User: The target is a surface antigen domain-containing protein from Ramlibacter.

Target sequence: MQPLAWTLLAGLGVACPLAWSQGVRSAQDTPLAMFDDEDIRLMQGAIQQALDSGQRVEWRNDKTRSRGTATPSPAATENCRNLAVENRHKSKVGNMKYQFCKVDGTWKAVS

Starting binder: MSIEEELIRIFKGENQLEASIEAILYLRRAKKEGRKLTREVAERVAEKASGGDPEKAEAIKELLLALIEKMESQ

This is the structural model for those sequences.
Amino acid sequence: MQPLAWTLLAGLGVACPLAWSQGVRSAQDTPLAMFDDEDIRLMQGAIQQALDSGQRVEWRNDKTRSRGTATPSPAATENCRNLAVENRHKSKVGNMKYQFCKVDGTWKAVS
Amino acid sequence: MSIEEELIRIFKGENQLEASIEAILYLRRAKKEGRKLTREVAERVAEKASGGDPEKAEAIKELLLALIEKMESQ
Repeated sequence: MQPLAWTLLAGLGVACPLAWSQGVRSAQDTPLAMFDDEDIRLMQGAIQQALDSGQRVEWRNDKTRSRGTATPSPAATENCRNLAVENRHKSKVGNMKYQFCKVDGTWKAVS
Repeated sequence: MSIEEELIRIFKGENQLEASIEAILYLRRAKKEGRKLTREVAERVAEKASGGDPEKAEAIKELLLALIEKMESQ
């Protein structure tokens, strides 16, 4: 049984769904809830640039004390890329992993 | 369409990042129109949009509750 908090019964290596990370505290993106419109725009631009270039992109907004990174890596399917997104707002940190695939010339998140 | 119905539609999308961004922007518009997300509605949305996936339900609930707290502090 899974209380989220722990569910883990000590690092069982159980096949927890890979849709969420094994880290109990980093599987959430609560910094995103704190982002203002400019933060979201900067994050989306960094994501787009990372997907297009295949290179890590950082962004920062000192007005809100927000920042983040988007780190792409190859996916098994050649029109797709994996993307590790770290978001920060003040002392809160969130880490999420997504997969994007290029559909009709546009990167669409598929997971 | 009520806030509850629209958020359920948004989070039933398969893309967590796009759904989260769309929900944030929708709720900011709703607040400007004088409409308000309550904690009770957020919990129902998380349950109904999750399709029985407890990790998805918790992620939706935590995002929506964080948004409610931010909007109450403004």

All structures and binding effects discussed here are computed, not measured.

True or false: E18T/E58Q is predicted to cost the binder some binding.

Advisor: False; predicted binding is retained. The binder's Glu18 and Glu58 only graze the target's Ala109 and Gln28, and neither replacement makes a steady contact, so these glutamates seem to contribute little. The starting binder remains the working design.

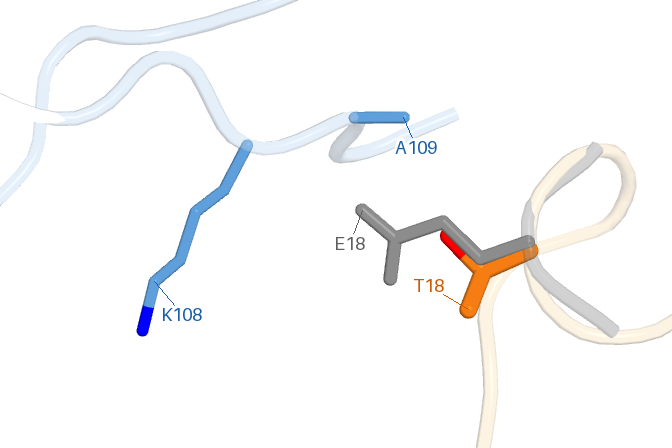
E18T near target Lys108 and Ala109, with the old side chain gray, the new one orange and target residues blue. Only one of the repeated predictions is pictured each time, with dashes for its possible hydrogen bonds; the discussion ignores those that don't recur across predictions.

User: Tell me whether L63G gains or loses predicted affinity.

Advisor: It loses a great deal. Leu63, on the binder's fourth helix, packs against target Ala33; with glycine, no reliable binding pose emerges. Glycine removes the hydrophobic side chain and may also loosen the helix.

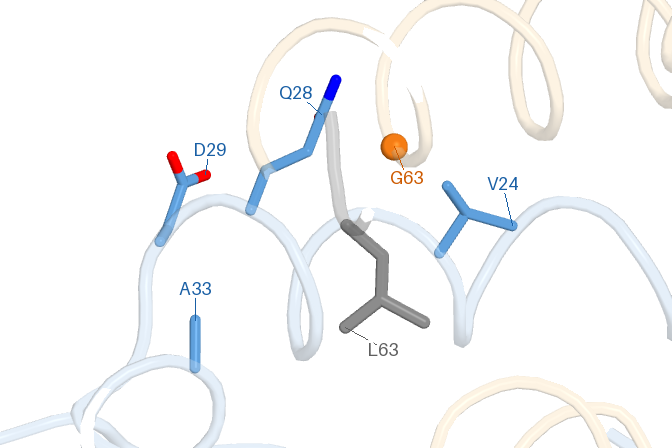
L63G with target Gln28, Asp29 and Ala33.

User: If L17V were the only change, would modelled binding stay the same?

Advisor: No, it would fall sharply. Leu17, on the binder's second helix, rests against target Tyr98, while the valine design has no dependable pose. Valine is also hydrophobic, but its shorter, β-branched side chain may fit poorly.

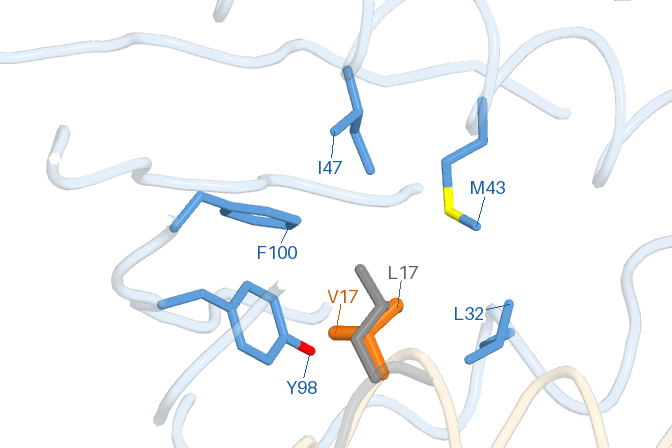
L17V overlaid on the earlier pose, with target Met43, Ile47 and Tyr98.

User: Would R28Y be expected to bind less well than the working design?

Advisor: Yes, far less well. Arg28, on the binder's second helix, hydrogen-bonds to the backbone of target Phe35 and forms a salt bridge with Asp37. Tyrosine has no positive charge to offer Asp37, which may be why its complex cannot be modelled with confidence.

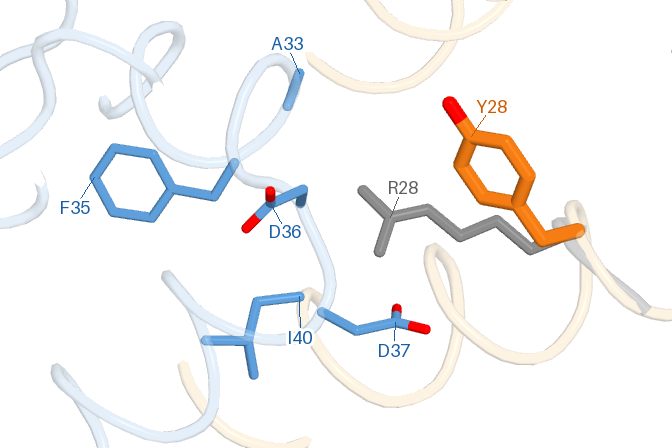
R28Y overlaid on the earlier pose, with target Phe35 and Asp37.

User: Is A66W predicted to be the better binder?

Advisor: No, it is predicted to be worse. Ala66, on the binder's fourth helix, lightly touches target Ala33 and Met34. Tryptophan packs against target Asp29 instead, and binder Leu63 loses its contact with Ala33, suggesting that the bulky ring disturbs nearby packing.

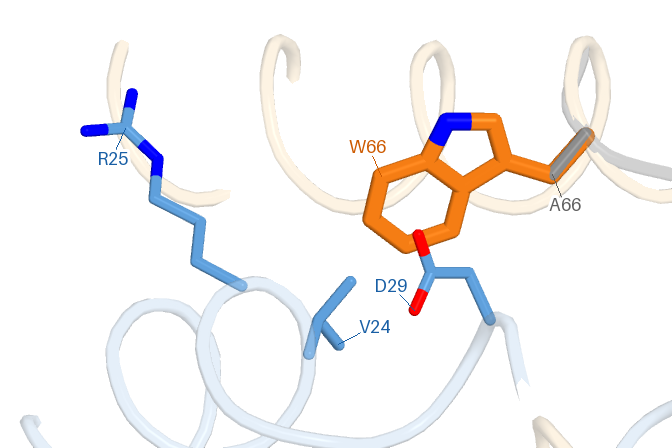
A66W near target Arg25 and Asp29, with the old binder overlaid on the new pose.

User: True or false: Q16N/E62R would weaken computed binding.

Advisor: True, and severely. Binder Gln16 brushes target Met96 and Tyr98, and binder Glu62 packs against target Gln28. With the first shortened and the second reversed in charge, no reliable pose remains. Either substitution could be responsible.

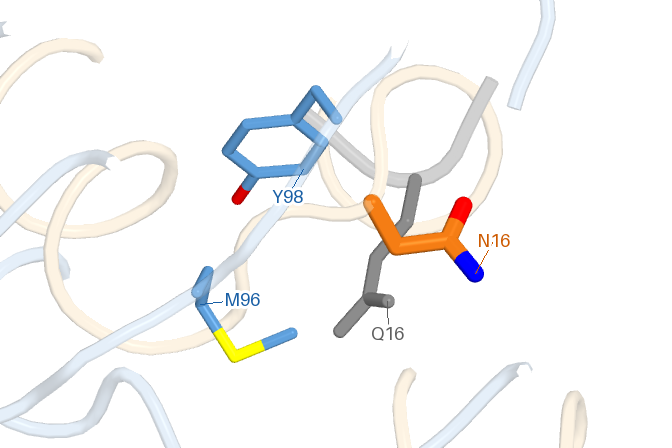
Q16N overlaid on the earlier pose, with target Met96 and Tyr98.

User: Does L17F/L25M gain or lose predicted affinity?

Advisor: It loses affinity. Binder Phe17 keeps the contact with target Tyr98 and adds Met43 and Ile47, while binder Met25 gives up leucine's faint contact with target Asp37 and Ile40. Binder Leu63 also comes off target Ala33. The larger ring may upset the fit, though its effect cannot be separated from the methionine's.

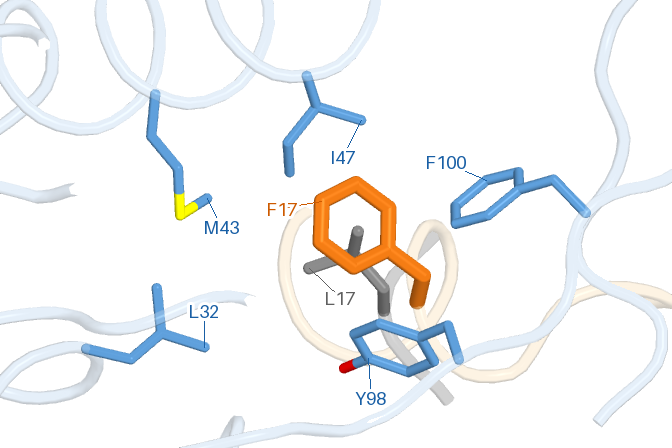
L17F with target Met43, Ile47 and Tyr98.

User: With L25K as the only difference, would modelled binding hold level?

Advisor: No, it would rise greatly, and this becomes the working design. Leu25, on the binder's second helix, only skims target Asp37 and Ile40, and lysine makes no steady contact, so the contacts don't explain the gain. A positive charge may simply suit the acidic surface nearby.

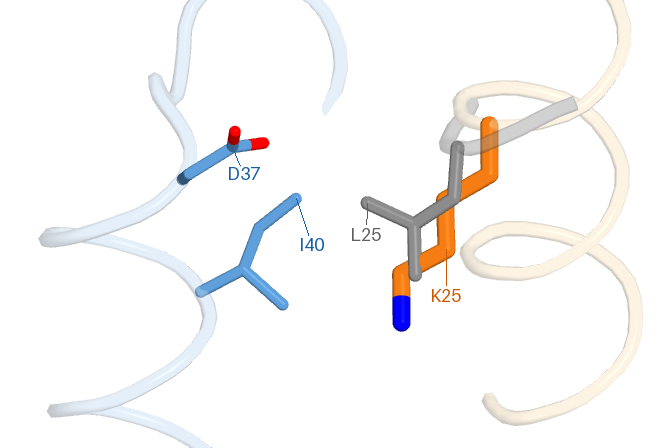
L25K with target Asp37 and Ile40.

User: Would N15L/E18T be expected to bind less well than the working design?

Advisor: Yes, much less well. Asn15, in a binder loop, packs against target Ala109, and leucine loses that contact. The pose shifts, parting binder Leu63 and Ala66 from target Ala33 and Thr30. Position 18 has no steady contact either way, and E18T was tolerated in an earlier pair, so N15L is the likelier cause.

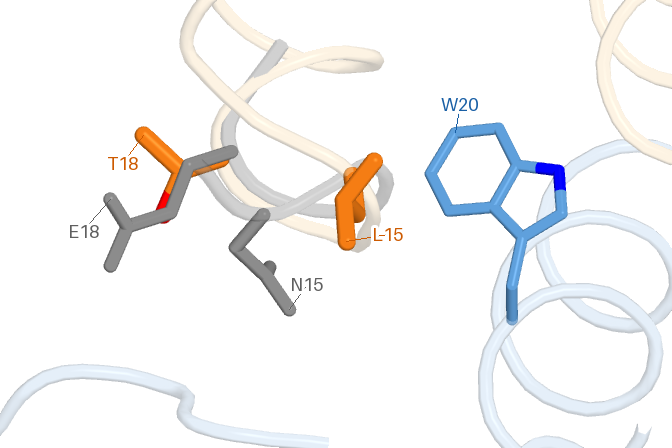
N15L/E18T near target Trp20, with the old binder overlaid on the new pose.

User: Is L63R predicted to bind better?

Advisor: No, far worse. In place of leucine's contact with target Ala33, arginine hydrogen-bonds to the target's Lys97 backbone and packs against Tyr98 in a shifted pose. Binder Glu14 and Gln16 pick up target Lys108 and Ala109, but binder Asn15 and Ala66 lose their packing and Arg28 its salt bridge. A charged side chain seems unable to take leucine's place.

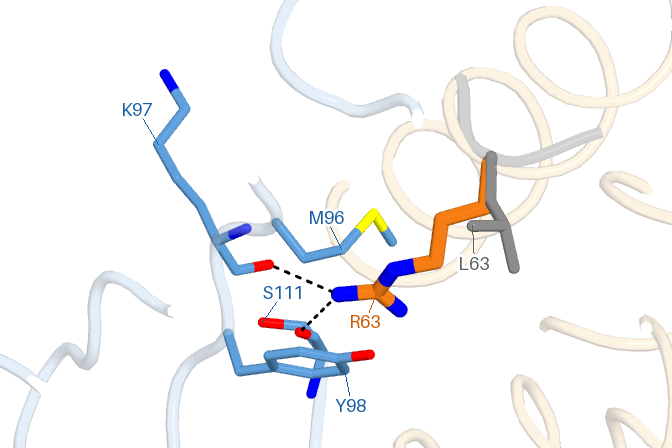
L63R near target Lys97 and Tyr98, with the old binder overlaid on the new pose.

User: True or false: E62S/K70R would cost some predicted binding.

Advisor: False; it is predicted to bind about as well, and the working design stays. Binder position 62 only grazes the target with either residue. On the same helix, Lys70 packs against target Met34 and hydrogen-bonds to its backbone. Arginine does likewise and also reaches the Ala33 and Phe35 backbone, with no evident net benefit.

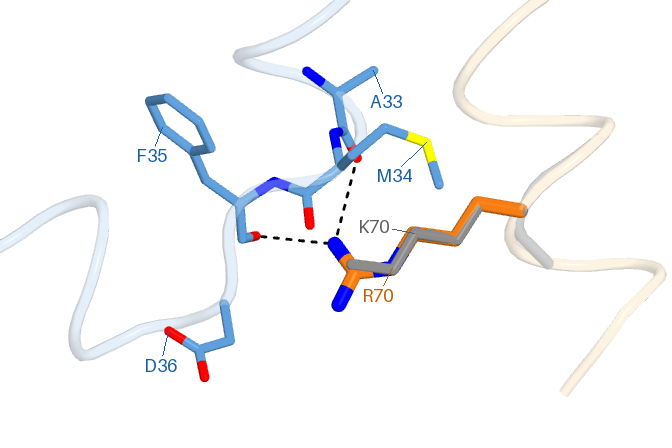
K70R with target Ala33, Met34 and Phe35.

User: Tell me whether E14D/L67E gains or loses computed affinity.

Advisor: It loses heavily. In the binder loop, Glu14 brushes target Ala109, Val110 and Ser111, and aspartate only Ser111. On the fourth helix, Leu67 packs against target Ala33, which glutamate scarcely reaches. Binder Arg28 gains a hydrogen bond to the Ala33 backbone, but binder Ala66 leaves target Thr30. A charge beside this nonpolar patch may be costly, though neither substitution is tested alone.

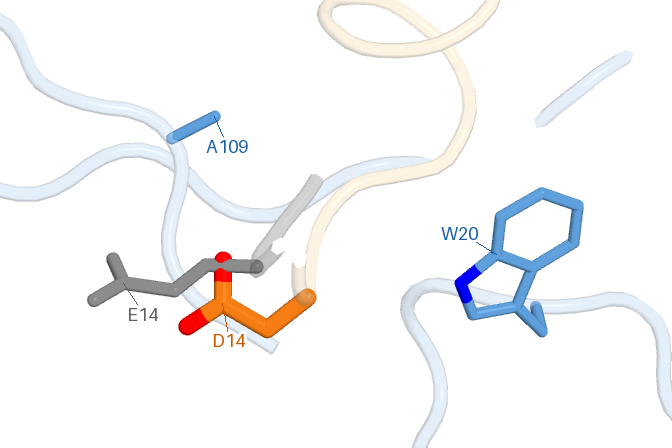
E14D with target Trp20 and Ala109.

User: If L17S/K70R were the only difference, would modelled binding be unchanged?

Advisor: No, it would drop steeply. Binder Leu17 and Lys70 rest on target Tyr98 and Met34, but the variant has no trustworthy pose. K70R was tolerated alongside E62S, so suspicion falls on the small, polar serine.

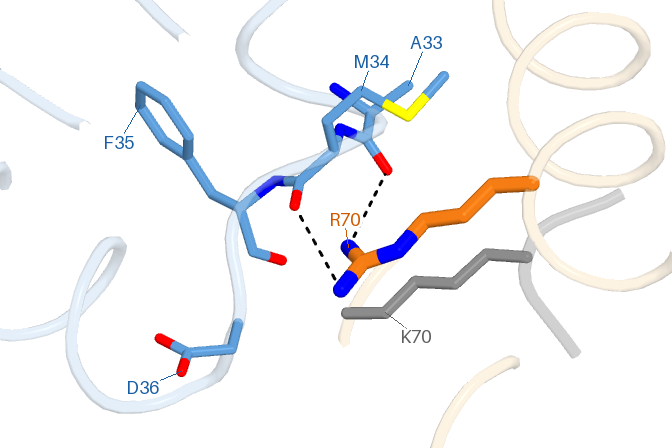
K70R with target Ala33, Met34 and Phe35.

User: Would L63N be expected to bind more weakly?

Advisor: Yes, far more weakly. Leucine's packing against target Ala33 gives way to no steady contact, and the binder shifts. Asparagine is close to leucine in size, so this site probably needs hydrophobic character as well as bulk.

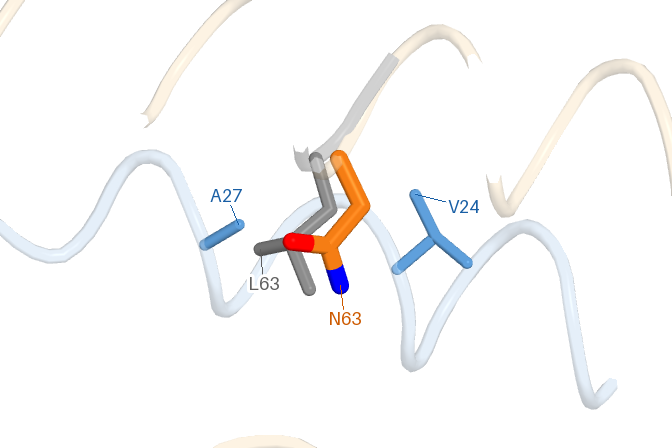
L63N near target Val24 and Ala27, with the old binder overlaid on the new pose.

User: Is L17S/E62F the better binder in the predictions?

Advisor: No, it is predicted to be much worse, with no credible pose. Binder Glu62 only skims target Thr30, whereas Leu17 packs against target Tyr98. Losing the leucine is again the likelier cause, although phenylalanine may contribute.

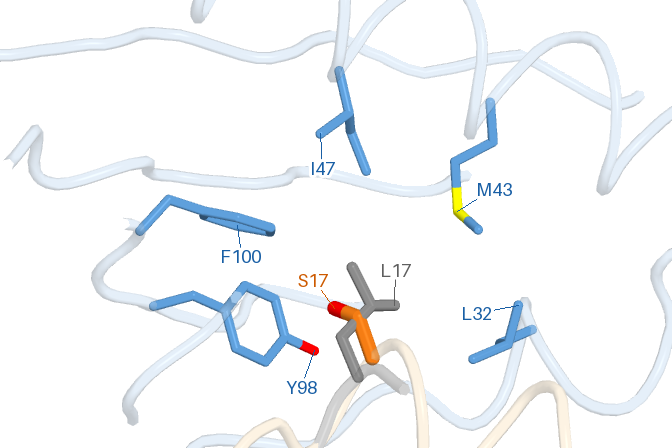
L17S overlaid on the earlier pose, with target Met43, Ile47 and Tyr98.

User: True or false: L63G would cost predicted binding now that the binder carries Lys25.

Advisor: True, and the loss is large. Glycine makes no steady contact where leucine met target Ala33, and binder Ala66 loses target Thr30. Lys25 evidently cannot make up for the missing side chain.

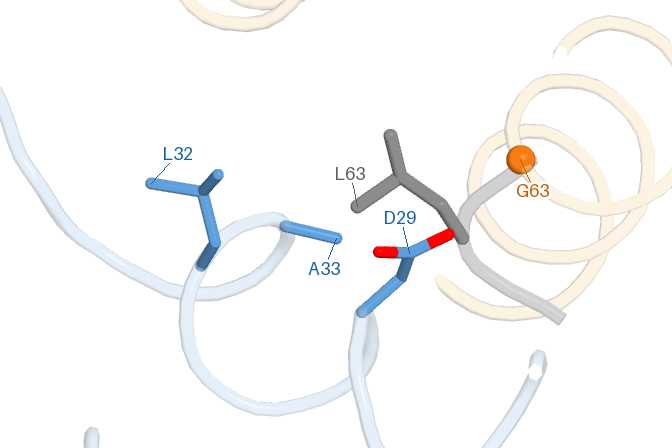
L63G with target Asp29, Leu32 and Ala33.

User: Does E14N/L67A gain or lose predicted affinity?

Advisor: It gains, and becomes the working design. Binder Asn14 has no steady contact, and Ala67 only grazes target Ala33. Meanwhile, binder Ile24 moves from target Leu32 to Ala33, and binder Leu63 gains Leu32. A small, uncharged residue at 67 may let these neighbours settle, but the credit could belong to either substitution.

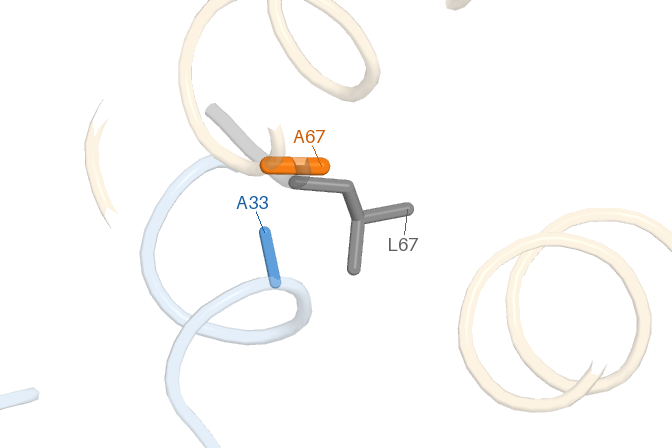
L67A with target Ala33.

User: With N15P alone added, would modelled binding stay the same?

Advisor: No, it would fall sharply. Binder Asn15 packs against target Ala109, and the proline design has no reliable pose. Since leucine also fared poorly here, the loop may depend on asparagine's backbone flexibility or polar side chain.

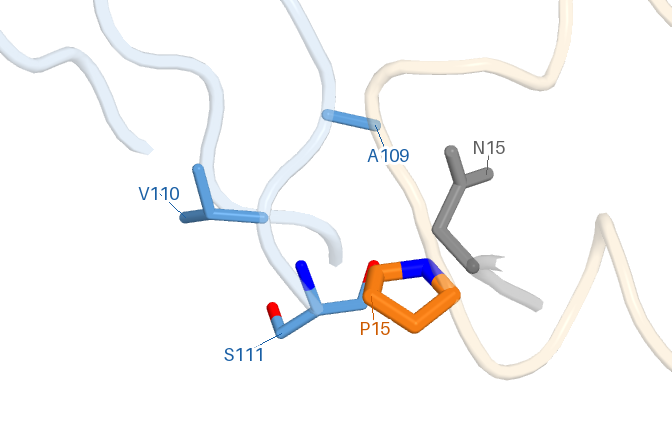
N15P overlaid on the earlier pose, with target Ala109, Val110 and Ser111.

User: Which design is best overall, and what does this target want?

Advisor: The best carries E14N/L25K/L67A. It is predicted to bind far better than the starting binder, with a confidently modelled interface.

Final binder: MSIEEELIRIFKGNNQLEASIEAIKYLRRAKKEGRKLTREVAERVAEKASGGDPEKAEAIKELLLAAIEKMESQ

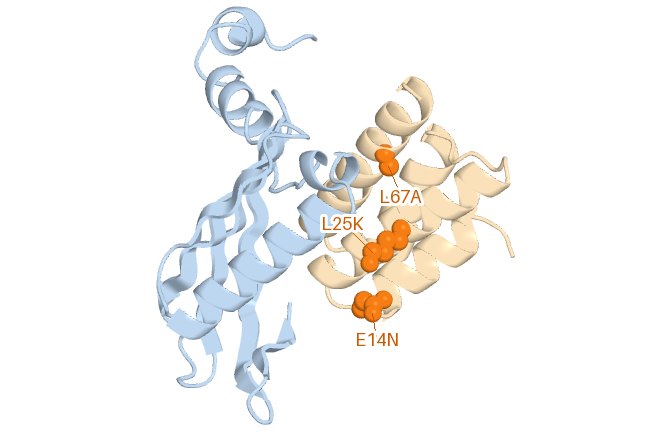
The final complex, with the target pale blue, the binder pale orange and the substituted side chains as orange spheres.

The predictions favor a hydrophobic centre, with binder Leu17 against target Tyr98 and binder Leu63 against target Leu32 and Ala33. Every design replacing either leucine fares worse. Binder Ile21 adds packing on target Ile40, Met43 and Gln44, and binder Ile24 on target Ala33, though neither is varied.

Around that centre, they favor keeping binder Arg28 for the target's Asp37 and Phe35 backbone, Asn15 for target Ala109, a small Ala66 for target Thr30, and lysine or arginine at 70 for target Met34. Binder Glu69 also forms a modelled salt bridge with target Lys92. Lysine at binder position 25 gives the largest predicted gain without a steady contact, and Asn14 with Ala67 helps as a pair.

They disfavor glycine, polar or charged residues at 63, smaller residues at 17, tyrosine at 28, tryptophan at 66 and proline at 15, and probably leucine at 15 and glutamate at 67. New contacts are a poor guide when they come at the expense of Leu63's packing.